Target, the C-terminal domain-containing type II secretion protein GspB from Sphaerotilaceae: MPRLAELPDSTRRDLPKLAISGSVYSDDPASRFVMINGEVMREGARLGPELVLEHIGPRELVLRFRGQRYRQPI

Starting antibody Fv, numbered sequentially along each chain: VH: QVQLQESGPGLVKPSETLSVTCTVSGGSSDDVYVFWGWIRQPPGKGLEWIGSILHDGSTNYNPSLKSRVTISVDTSKNQFSLKLSSVTAADTAVYYCARMAVRFRERGGRRTIIIEFHWGQGTLVTVSS VL: DIQMTQSPSTLSASVGDSVTITCRASQSIGKSLAWYQQKPGKAPKLLIYKASTLESGVPSRFSGSGSGTEFTLTISSLQPDDFATYYCQQMYDGLITFGQGTKLEIK

The predicted pose of the binder on its target:
Amino acid sequence: MPRLAELPDSTRRDLPKLAISGSVYSDDPASRFVMINGEVMREGARLGPELVLEHIGPRELVLRFRGQRYRQPI
Amino acid sequence: QVQLQESGPGLVKPSETLSVTCTVSGGSSDDVYVFWGWIRQPPGKGLEWIGSILHDGSTNYNPSLKSRVTISVDTSKNQFSLKLSSVTAADTAVYYCARMAVRFRERGGRRTIIIEFHWGQGTLVTVSS
Amino acid sequence: DIQMTQSPSTLSASVGDSVTITCRASQSIGKSLAWYQQKPGKAPKLLIYKASTLESGVPSRFSGSGSGTEFTLTISSLQPDDFATYYCQQMYDGLITFGQGTKLEIK
């Protein structure tokens, strides 16, 4: 799974900006969230029309943009 | 019920350090995310954010103030503190603390999110010789 | 970095009126906008967060809308208690910026 920096330039240009200001991780997925763009976001949240927050890890997120999964540090 | 109470010196001389403390009562041990912030308001003017600290100790400071600001938390005393160094008359303001907390609540087999926001009543600090 | 501009600076209205206050961000902030009410000598009170979500206990005559760069606070059927100064606030980038405020005065 590519990191954000490993995505094609054209894909990275189209990504919305995400400002991450903290997270809560737990082994129980129902007890996870990340503060993105001033909002509490849980796994499965839509962050834009083509962008979904797929997984919240302890130190990184997995996102899906236009069907492409990638990982980004918290 | 959460309550925030600011305590400050009232009067500070120019070039000295302004120190304000916020005491939190009624907080919940169930809170999993806590954000503390300092905001100030010069008399007759608008609100200005000073800085913040998260539950993990990370801080964010207003860039225009960051060289003079220290924010800290003492969890054993339920206290959140601001120090602003090298003050001038421009630092005369009402100083507010604010707190945002997030916790989970289980209802009908679902885990929902509760977000609470609270502000203190403010404390005036005047910078004058 | 992100600047918030409110309009108007002062608004005069009568009890029973509906009013709209506008807040513009210098860049897109999604829905990361809050509205506050402040009366003289009191702390600001949170009314709305996430652009349109009412804080608990806030009357339904308050409503917010918008996303991106343009946001509105609407107060329908003004009550005497609503005459105050209103501020918008963003928290999009982890930094906090307030608008300069809108004073809502009784006509």
């Amino acid at each position: 799974m590519p990191r954000l920096a490993e995505l094609p330039d054209s894909t990275r240009r189209d990504l919305p900006k995400l400002a991450i200001s903290g997270s809560v991780y737990s082994d129980d997925p129902a007890s996870r969230f990340v503060m993105i763009n001033g909002e509490v976001m849980r796994e499965g949240a839509r962050l834009g029309p083509e962008l979904v927050l797929e997984h919240i890890g302890p130190r990184e997120l997995v996102l899906r943009f236009r069907g492409q999964r990638y990982r980004q540090p918290i | 019920q959460v309550q925030l109470q600011e305590s400050g010196p009232g009067l500070v001389k120019p070039s000295e350090t302004l120190s304000v403390t916020c005491t939190v009562s009624g907080g919940s041990s169930d809170d999993v995310y806590v954000f503390w912030g300092w905001i100030r308001q010069p008399p007759g003017k608008g609100l200005e954010w000073i800085g913040s600290i998260l539950h993990d100790g990370s801080t964010n400071y207003n860039p225009s103030l960051k060289s003079r600001v220290t924010i800290s938390v003492d969890t054993s005393k339920n206290q959140f503190s601001l120090k602003l160094s090298s003050v001038t008359a421009a630092d005369t303001a009402v100083y507010y603390c604010a707190r945002m907390a997030v916790r989970f609540r289980e209802r009908g087999g679902r885990r929902t999110i509760i977000i609470e926001f609270h502000w203190g009543q403010g404390t005036l600090v005047t910078v004058s010789s | 970095d992100i600047q918030m501009t409110q309009s108007p600076s002062t608004l005069s209205a009568s009890v029973g009126d509906s009013v709209t206050i506008t807040c513009r961000a210098s860049q897109s902030i999604g829905k990361s906008l809050a509205w506050y009410q402040q009366k003289p000598g009191k702390a600001p009170k949170l009314l709305i967060y996430k652009a349109s979500t009412l804080e608990s206990g806030v009357p339904s005559r308050f409503s917010g809308s918008g996303s991106g760069t343009e946001f509105t606070l609407t107060i329908s059927s003004l009550q005497p208690d609503d005459f105050a100064t209103y501020y918008c606030q963003q928290m999009y980038d982890g930094l906090i910026t307030f608008g300069q405020g809108t004073k809502l005065e009784i006509k």

The site centered on target strands bearing hydrophobic Val24, Phe33, Met35 and Val40, covered by CDR-H1 and CDR-H3. Along its polar edges, CDR-H3 reached target Asp28, Ser31 and Arg42, while the light chain met target Lys17, Asn37 and Glu39. All structures and changes in binding were computed, not measured.

The first mutant, heavy p.Phe104Gly + heavy p.Thr112Ile + light p.Tyr92Arg, greatly weakened predicted binding relative to the starting design. Heavy Phe104 had rested on target Ser31 and Phe33, light Tyr92 had hydrogen-bonded to the target Lys17 backbone, and heavy Thr112 had no stable contact. No reliable pose emerged, so blaming the two lost rings was only an inference.

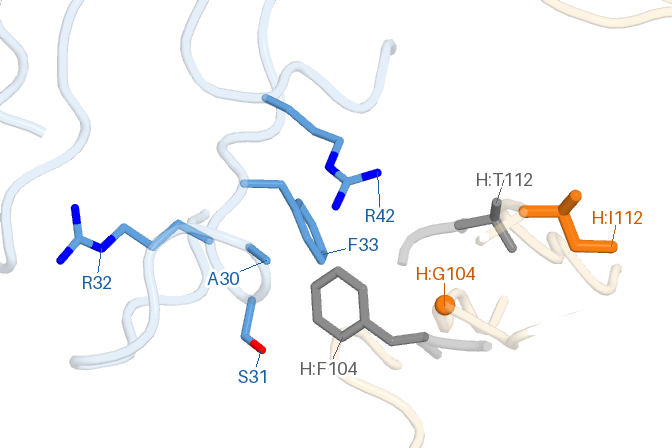
Heavy p.Phe104Gly + heavy p.Thr112Ile overlaid on the earlier pose near target Ser31 and Phe33, with old side chains gray, new ones orange and target residues blue. In every panel, a dashed line is a polar contact in that particular model; a bond that most other predictions lack is treated as absent in the text.

With heavy p.Tyr33Phe + heavy p.Arg111Phe + light p.Tyr92His, the binder was predicted to hold the target far less firmly, and its placement was uncertain. Phenylalanine could reproduce neither heavy Arg111's salt bridge to target Asp28 nor heavy Tyr33's hydrogen bond to the target Ser21 backbone. Histidine may also have been too short to reach target Lys17.

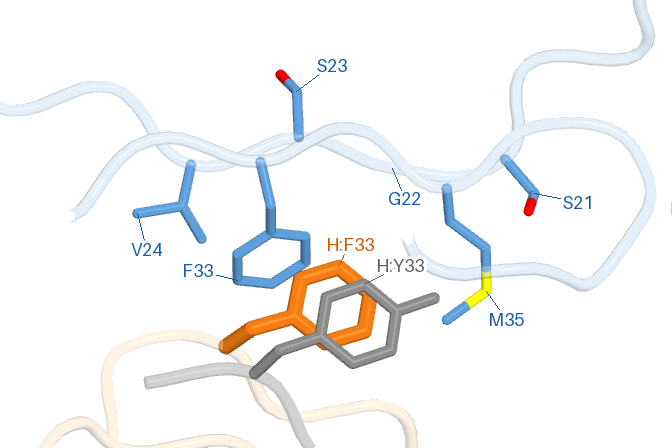
Heavy p.Tyr33Phe beside target Ser21, Val24, Phe33 and Met35.

Heavy p.Tyr33Phe + heavy p.Phe104Tyr + heavy p.Arg111Lys + light p.Asp93Asn made computed binding deteriorate. Heavy position 33 lost its hydrogen bond to target Ser21, while heavy Tyr104 gained one to the target Ser31 backbone. Lysine kept the salt bridge to target Asp28, and light position 93 still only grazed target Ala19. The contacts did not clearly explain the decline.

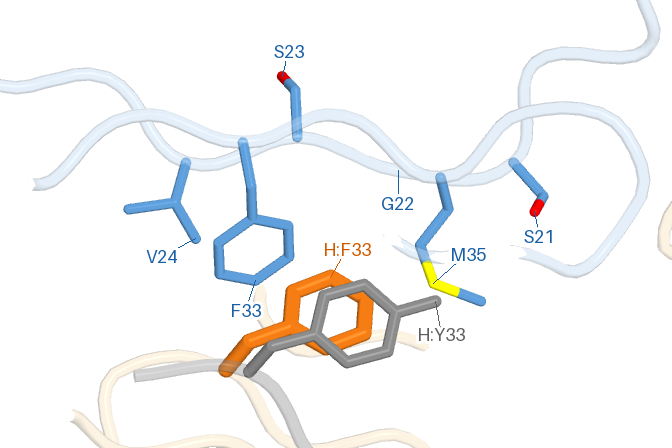
Heavy p.Tyr33Phe with target Ser21 through Val24, Phe33 and Met35.

Predicted binding after heavy p.Leu54Phe + heavy p.Phe104Tyr + light p.Gly30Tyr was stronger, and this mutant replaced the starting design as the current lead. In CDR-L1, where glycine had made no lasting contact, light Tyr30 lay across the target loop from Arg46 to Pro49. Heavy Phe54 in CDR-H2 settled against target Ser21, which leucine had only brushed, and heavy Tyr104 hydrogen-bonded to the target Ser31 backbone. Light Lys50 also gained a bond to the target Val40 backbone. The broader footprint plausibly helped, though no mutation was tested alone.

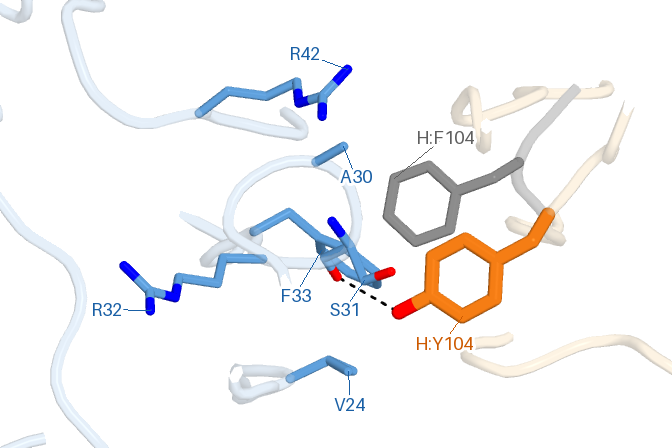
Heavy p.Phe104Tyr near target Ala30, Ser31 and Phe33.

When heavy p.Phe54Ile + heavy p.Tyr104Ile + light p.Ser32Ala was modeled, the complex was greatly destabilized relative to the current lead. The isoleucines still touched target Ser21 and Ser31, but the bond to the Ser31 backbone disappeared. Light position 32 remained marginal beside target Glu39. Branched side chains seemed poor substitutes for the flat rings.

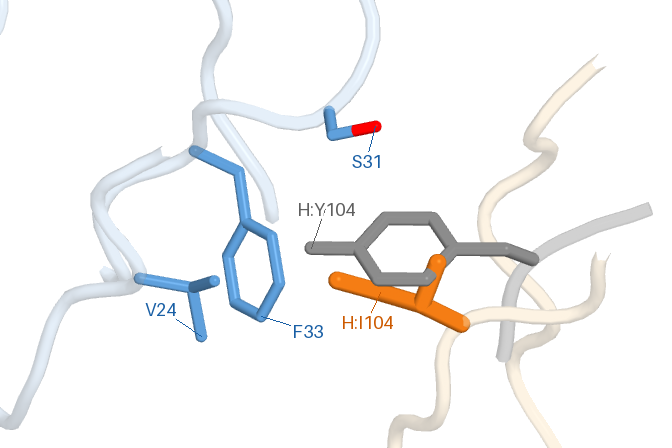
Heavy p.Tyr104Ile beside target Val24, Ser31 and Phe33.

Against heavy p.Ile113Pro + light p.Ser32Gly + light p.Tyr92Phe, the current lead remained the better predicted binder. Proline kept isoleucine's contacts with target Phe33 and Arg42 and added Val40, while glycine still skimmed target Glu39. Light Phe92 leaned on target Lys17 and Asn37 but lacked tyrosine's backbone hydrogen bond to Asn37. That loss, or altered loop flexibility, may have been the cost.

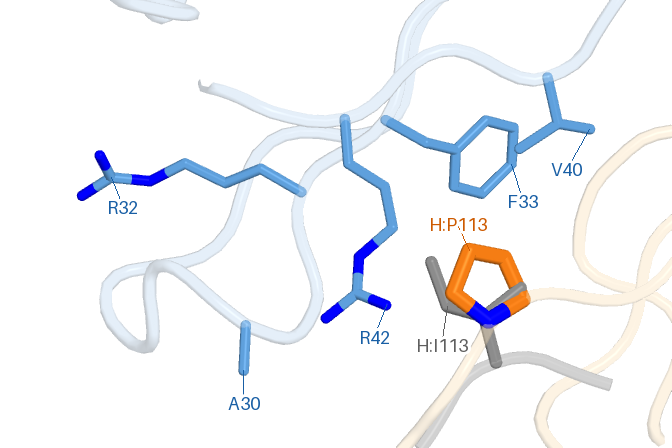
Heavy p.Ile113Pro among target Phe33, Val40 and Arg42.

The mutations heavy p.Tyr33Phe + light p.Tyr30Trp + light p.Tyr92Lys weakened predicted binding. Heavy Phe33 stayed on the hydrophobic patch without the bond to target Ser21, and light Trp30 held target Leu47 through Pro49 but missed Arg46. Light Lys92 lost the bond to target Asn37 and hardly reached target Lys17, perhaps because their charges repelled.

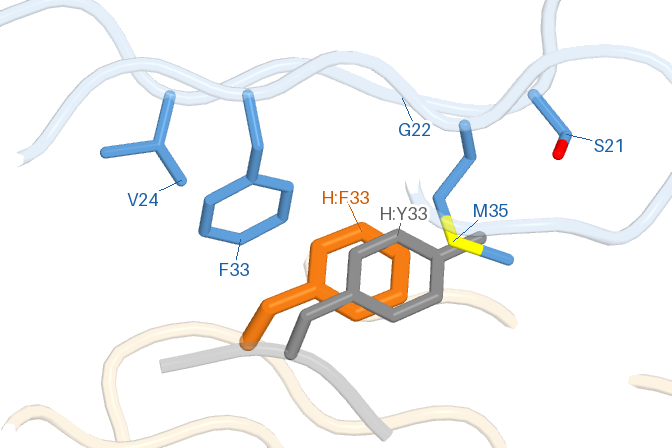
Heavy p.Tyr33Phe near target Gly22, Phe33 and Met35.

With heavy p.Tyr33His + heavy p.Phe54Trp + heavy p.Ile113Val, the modeled binder held the target much less firmly. Histidine lost the bond to target Ser21, and the shorter valine no longer reached target Phe33. Tryptophan spread onto target Met35 and Gly38. Light Ser32 gained a bond to target Glu39, but light Lys50 released target Glu39 and Val40. The new contacts apparently could not offset the losses.

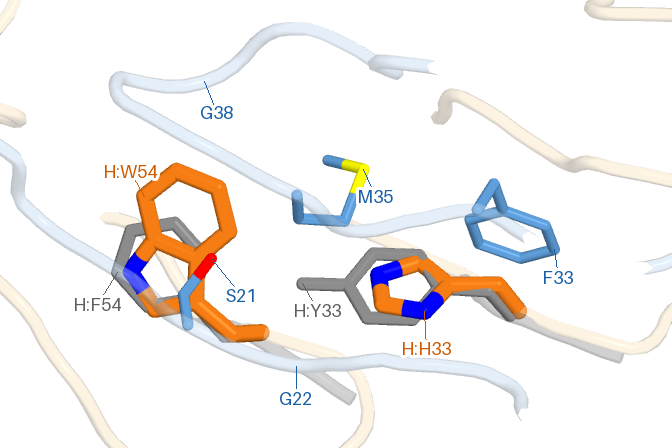
Heavy p.Tyr33His + heavy p.Phe54Trp with target Ser21, Phe33, Met35 and Gly38.

Heavy p.Tyr33Trp + heavy p.Phe54Leu + heavy p.Ile113Leu + light p.Tyr30Gly made computed binding deteriorate sharply. Both leucines kept their predecessors' partners, and tryptophan exchanged the bond to target Ser21 for contact with target Val24. Light Gly30, lacking a side chain, gave up the whole target Arg46 to Pro49 loop, a likely contributor.

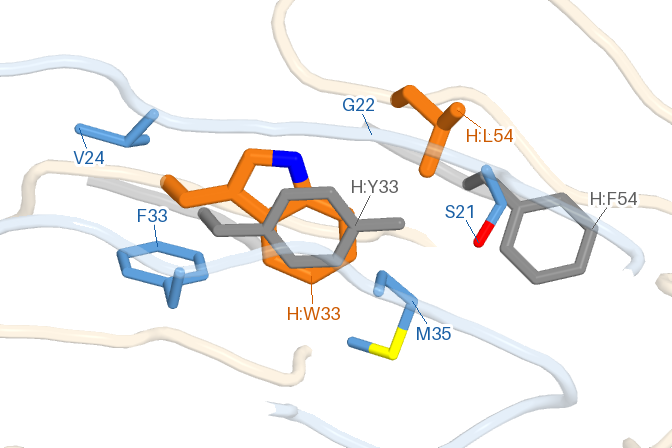
Heavy p.Tyr33Trp + heavy p.Phe54Leu beside target Ser21, Val24, Phe33 and Met35.

Expected binding after heavy p.Arg111Leu + heavy p.Ile113Arg + heavy p.Ile115Leu + light p.Tyr30Ile was far weaker, with no trustworthy pose. Leucine could not supply arginine's side-chain hydrogen bond to target Ser31, and heavy Arg113 put a positive charge where isoleucine had met target Phe33 and Arg42. Both were plausible liabilities. Heavy position 115's contact with target Val40 and light position 30's loop contacts could not be assessed.

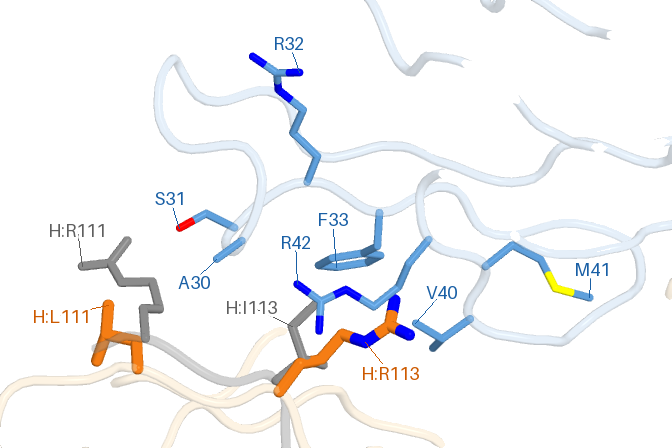
Heavy p.Ile113Arg + heavy p.Arg111Leu overlaid on the earlier pose near target Ser31, Phe33 and Arg42.

When heavy p.Tyr33Phe + heavy p.Phe54Leu + heavy p.Val102Ile + light p.Tyr92Ile was modeled, the complex was severely destabilized. The replaced residues had engaged target Ser21, Phe33, Met35 and Asn37. Losing two rings, or crowding target Phe33 with the larger heavy Ile102, might have mattered, but the pose was too uncertain to tell.

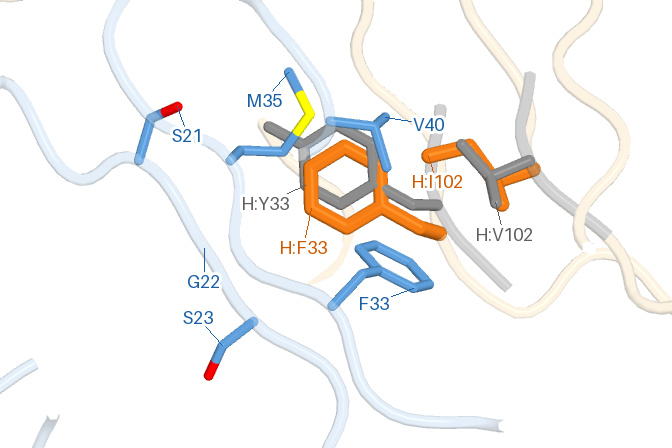
Heavy p.Tyr33Phe + heavy p.Val102Ile near target Ser21, Phe33 and Met35.

With heavy p.Tyr33Phe + heavy p.Ile115Gln + light p.Met91Lys + light p.Asp93Ser, the mutant was predicted to outperform the current lead, and took its place. In CDR-L3, methionine had simply rested on target Asn37 and Gly38, whereas light Lys91 formed a salt bridge with target Glu39 and a hydrogen bond to the Gly38 backbone. Light position 93, previously unengaged, gained a backbone hydrogen bond to target Asn37, and light Tyr92 regained its bond to target Lys17. Heavy Phe35 now met target Met35. These gains presumably outweighed heavy Phe33's missing bond to target Ser21 and heavy Gln115's looser contact with target Val40.

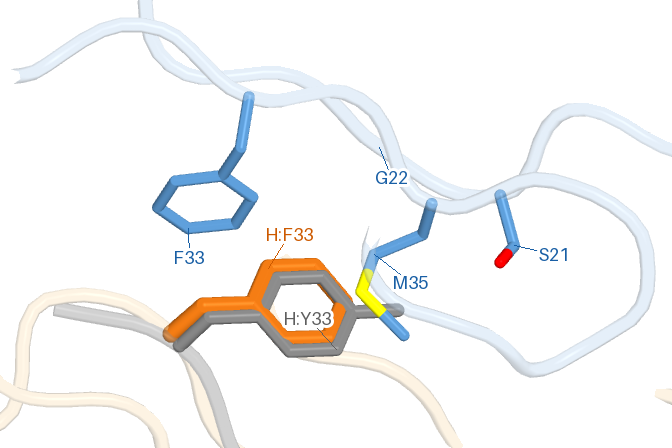
Heavy p.Tyr33Phe with target Ser21, Gly22, Phe33 and Met35.

The combination heavy p.Phe35Lys + heavy p.Arg111Lys + light p.Lys31Phe weakened predicted binding relative to the current lead. Heavy Lys111 made a salt bridge to target Asp28, but heavy Lys35 lost the ring's hydrophobic contact with target Met35. Light Phe31 reached target Gly48 and Pro49, which lysine had not, while light Tyr30 shifted from target Arg46, Leu47 and Gly48 to Pro16. The neighboring rings appeared to compete for one loop.

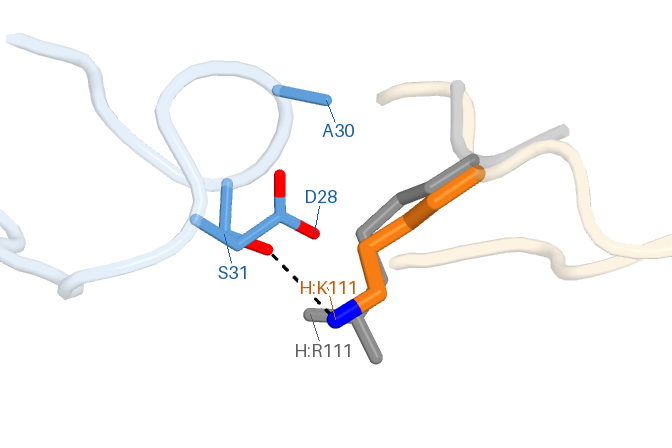
Heavy p.Arg111Lys beside target Asp28, Ala30 and Ser31.

With heavy p.Phe35Lys + heavy p.Gln115Ile + light p.Lys31Phe, the binder was expected to hold the target less firmly. Isoleucine restored packing against target Val40, yet heavy Lys35 again left target Met35 and light Tyr30 shifted as before. The repetition implicated the two shared mutations without separating them.

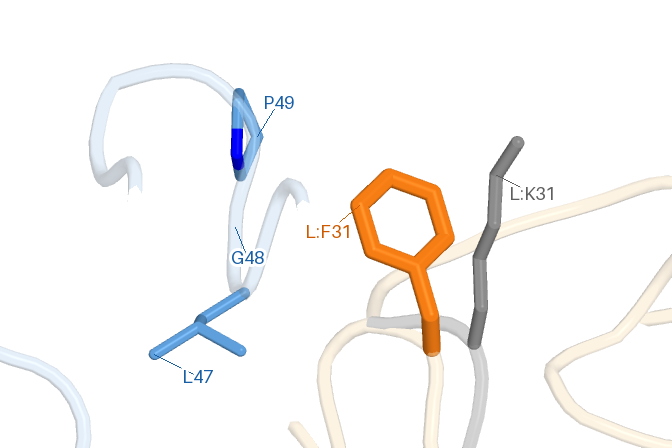
Light p.Lys31Phe beside target Leu47, Gly48 and Pro49.

Heavy p.Phe54Tyr + light p.Tyr30Leu + light p.Tyr92Phe + light p.Gly94Asp made computed binding deteriorate steeply. Heavy Tyr54 stayed on target Ser21, but light Leu30 abandoned the target Arg46 to Pro49 loop for Pro16, and light Phe92 lacked the hydroxyl for bonding to target Lys17. Light Asp94 scarcely met the target, and light Ser93 lost its bond to target Asn37. The damage seemed to lie mostly in the light chain.

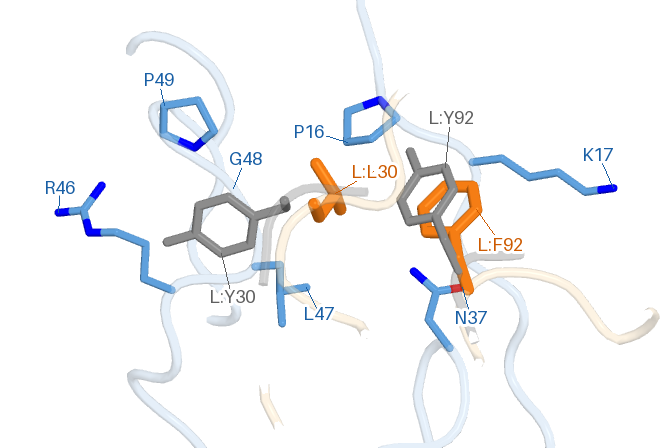
Light p.Tyr30Leu + light p.Tyr92Phe with target Pro16, Lys17, Asn37 and Arg46 through Pro49.

The best design was the twelfth mutant, carrying heavy p.Tyr33Phe + p.Leu54Phe + p.Phe104Tyr + p.Ile115Gln and light p.Gly30Tyr + p.Met91Lys + p.Asp93Ser. It was predicted to bind far better than the start, with moderate confidence in its interface.

Final sequence: VH: QVQLQESGPGLVKPSETLSVTCTVSGGSSDDVFVFWGWIRQPPGKGLEWIGSIFHDGSTNYNPSLKSRVTISVDTSKNQFSLKLSSVTAADTAVYYCARMAVRYRERGGRRTIIQEFHWGQGTLVTVSS VL: DIQMTQSPSTLSASVGDSVTITCRASQSIYKSLAWYQQKPGKAPKLLIYKASTLESGVPSRFSGSGSGTEFTLTISSLQPDDFATYYCQQKYSGLITFGQGTKLEIK

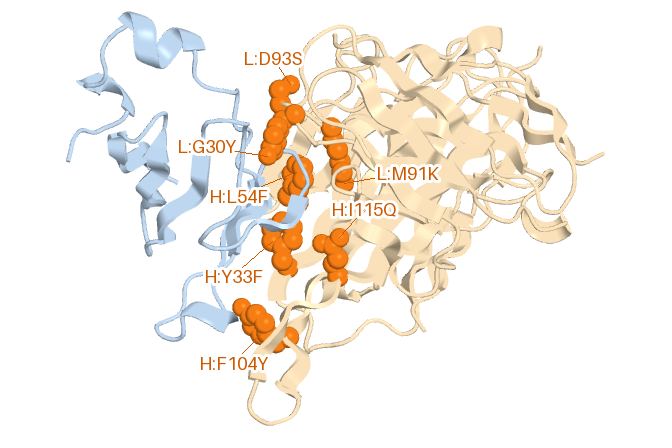
The final complex, with the target pale blue, the binder pale orange and side chains that differ from the start as orange spheres.

Because mutations always came in groups, preferences at single positions remained inferences. The predictions favored hydrophobic cover for target Phe33 and Met35, supplied by heavy Phe33, Phe35, Met100, Val102 and Ile113, with heavy Phe54 against target Ser21. A hydroxyl at heavy position 33 was dispensable. At the edges they favored hydrogen-bond donors, heavy Tyr104 and Arg111 for target Ser31 and light Tyr92 for target Lys17, along with positive light Lys91 opposite target Glu39 and small light Ser93 beside target Asn37. Light Tyr30 extended the interface over the target Arg46 to Pro49 loop.

The predictions disfavored combinations that placed charge at heavy position 35 or 113, made heavy position 111 hydrophobic, or set a competing ring at light position 31. Every mutant that replaced heavy Phe54, heavy Tyr104, light Tyr30 or light Tyr92 was also predicted to bind more weakly, even when the substitute was aromatic.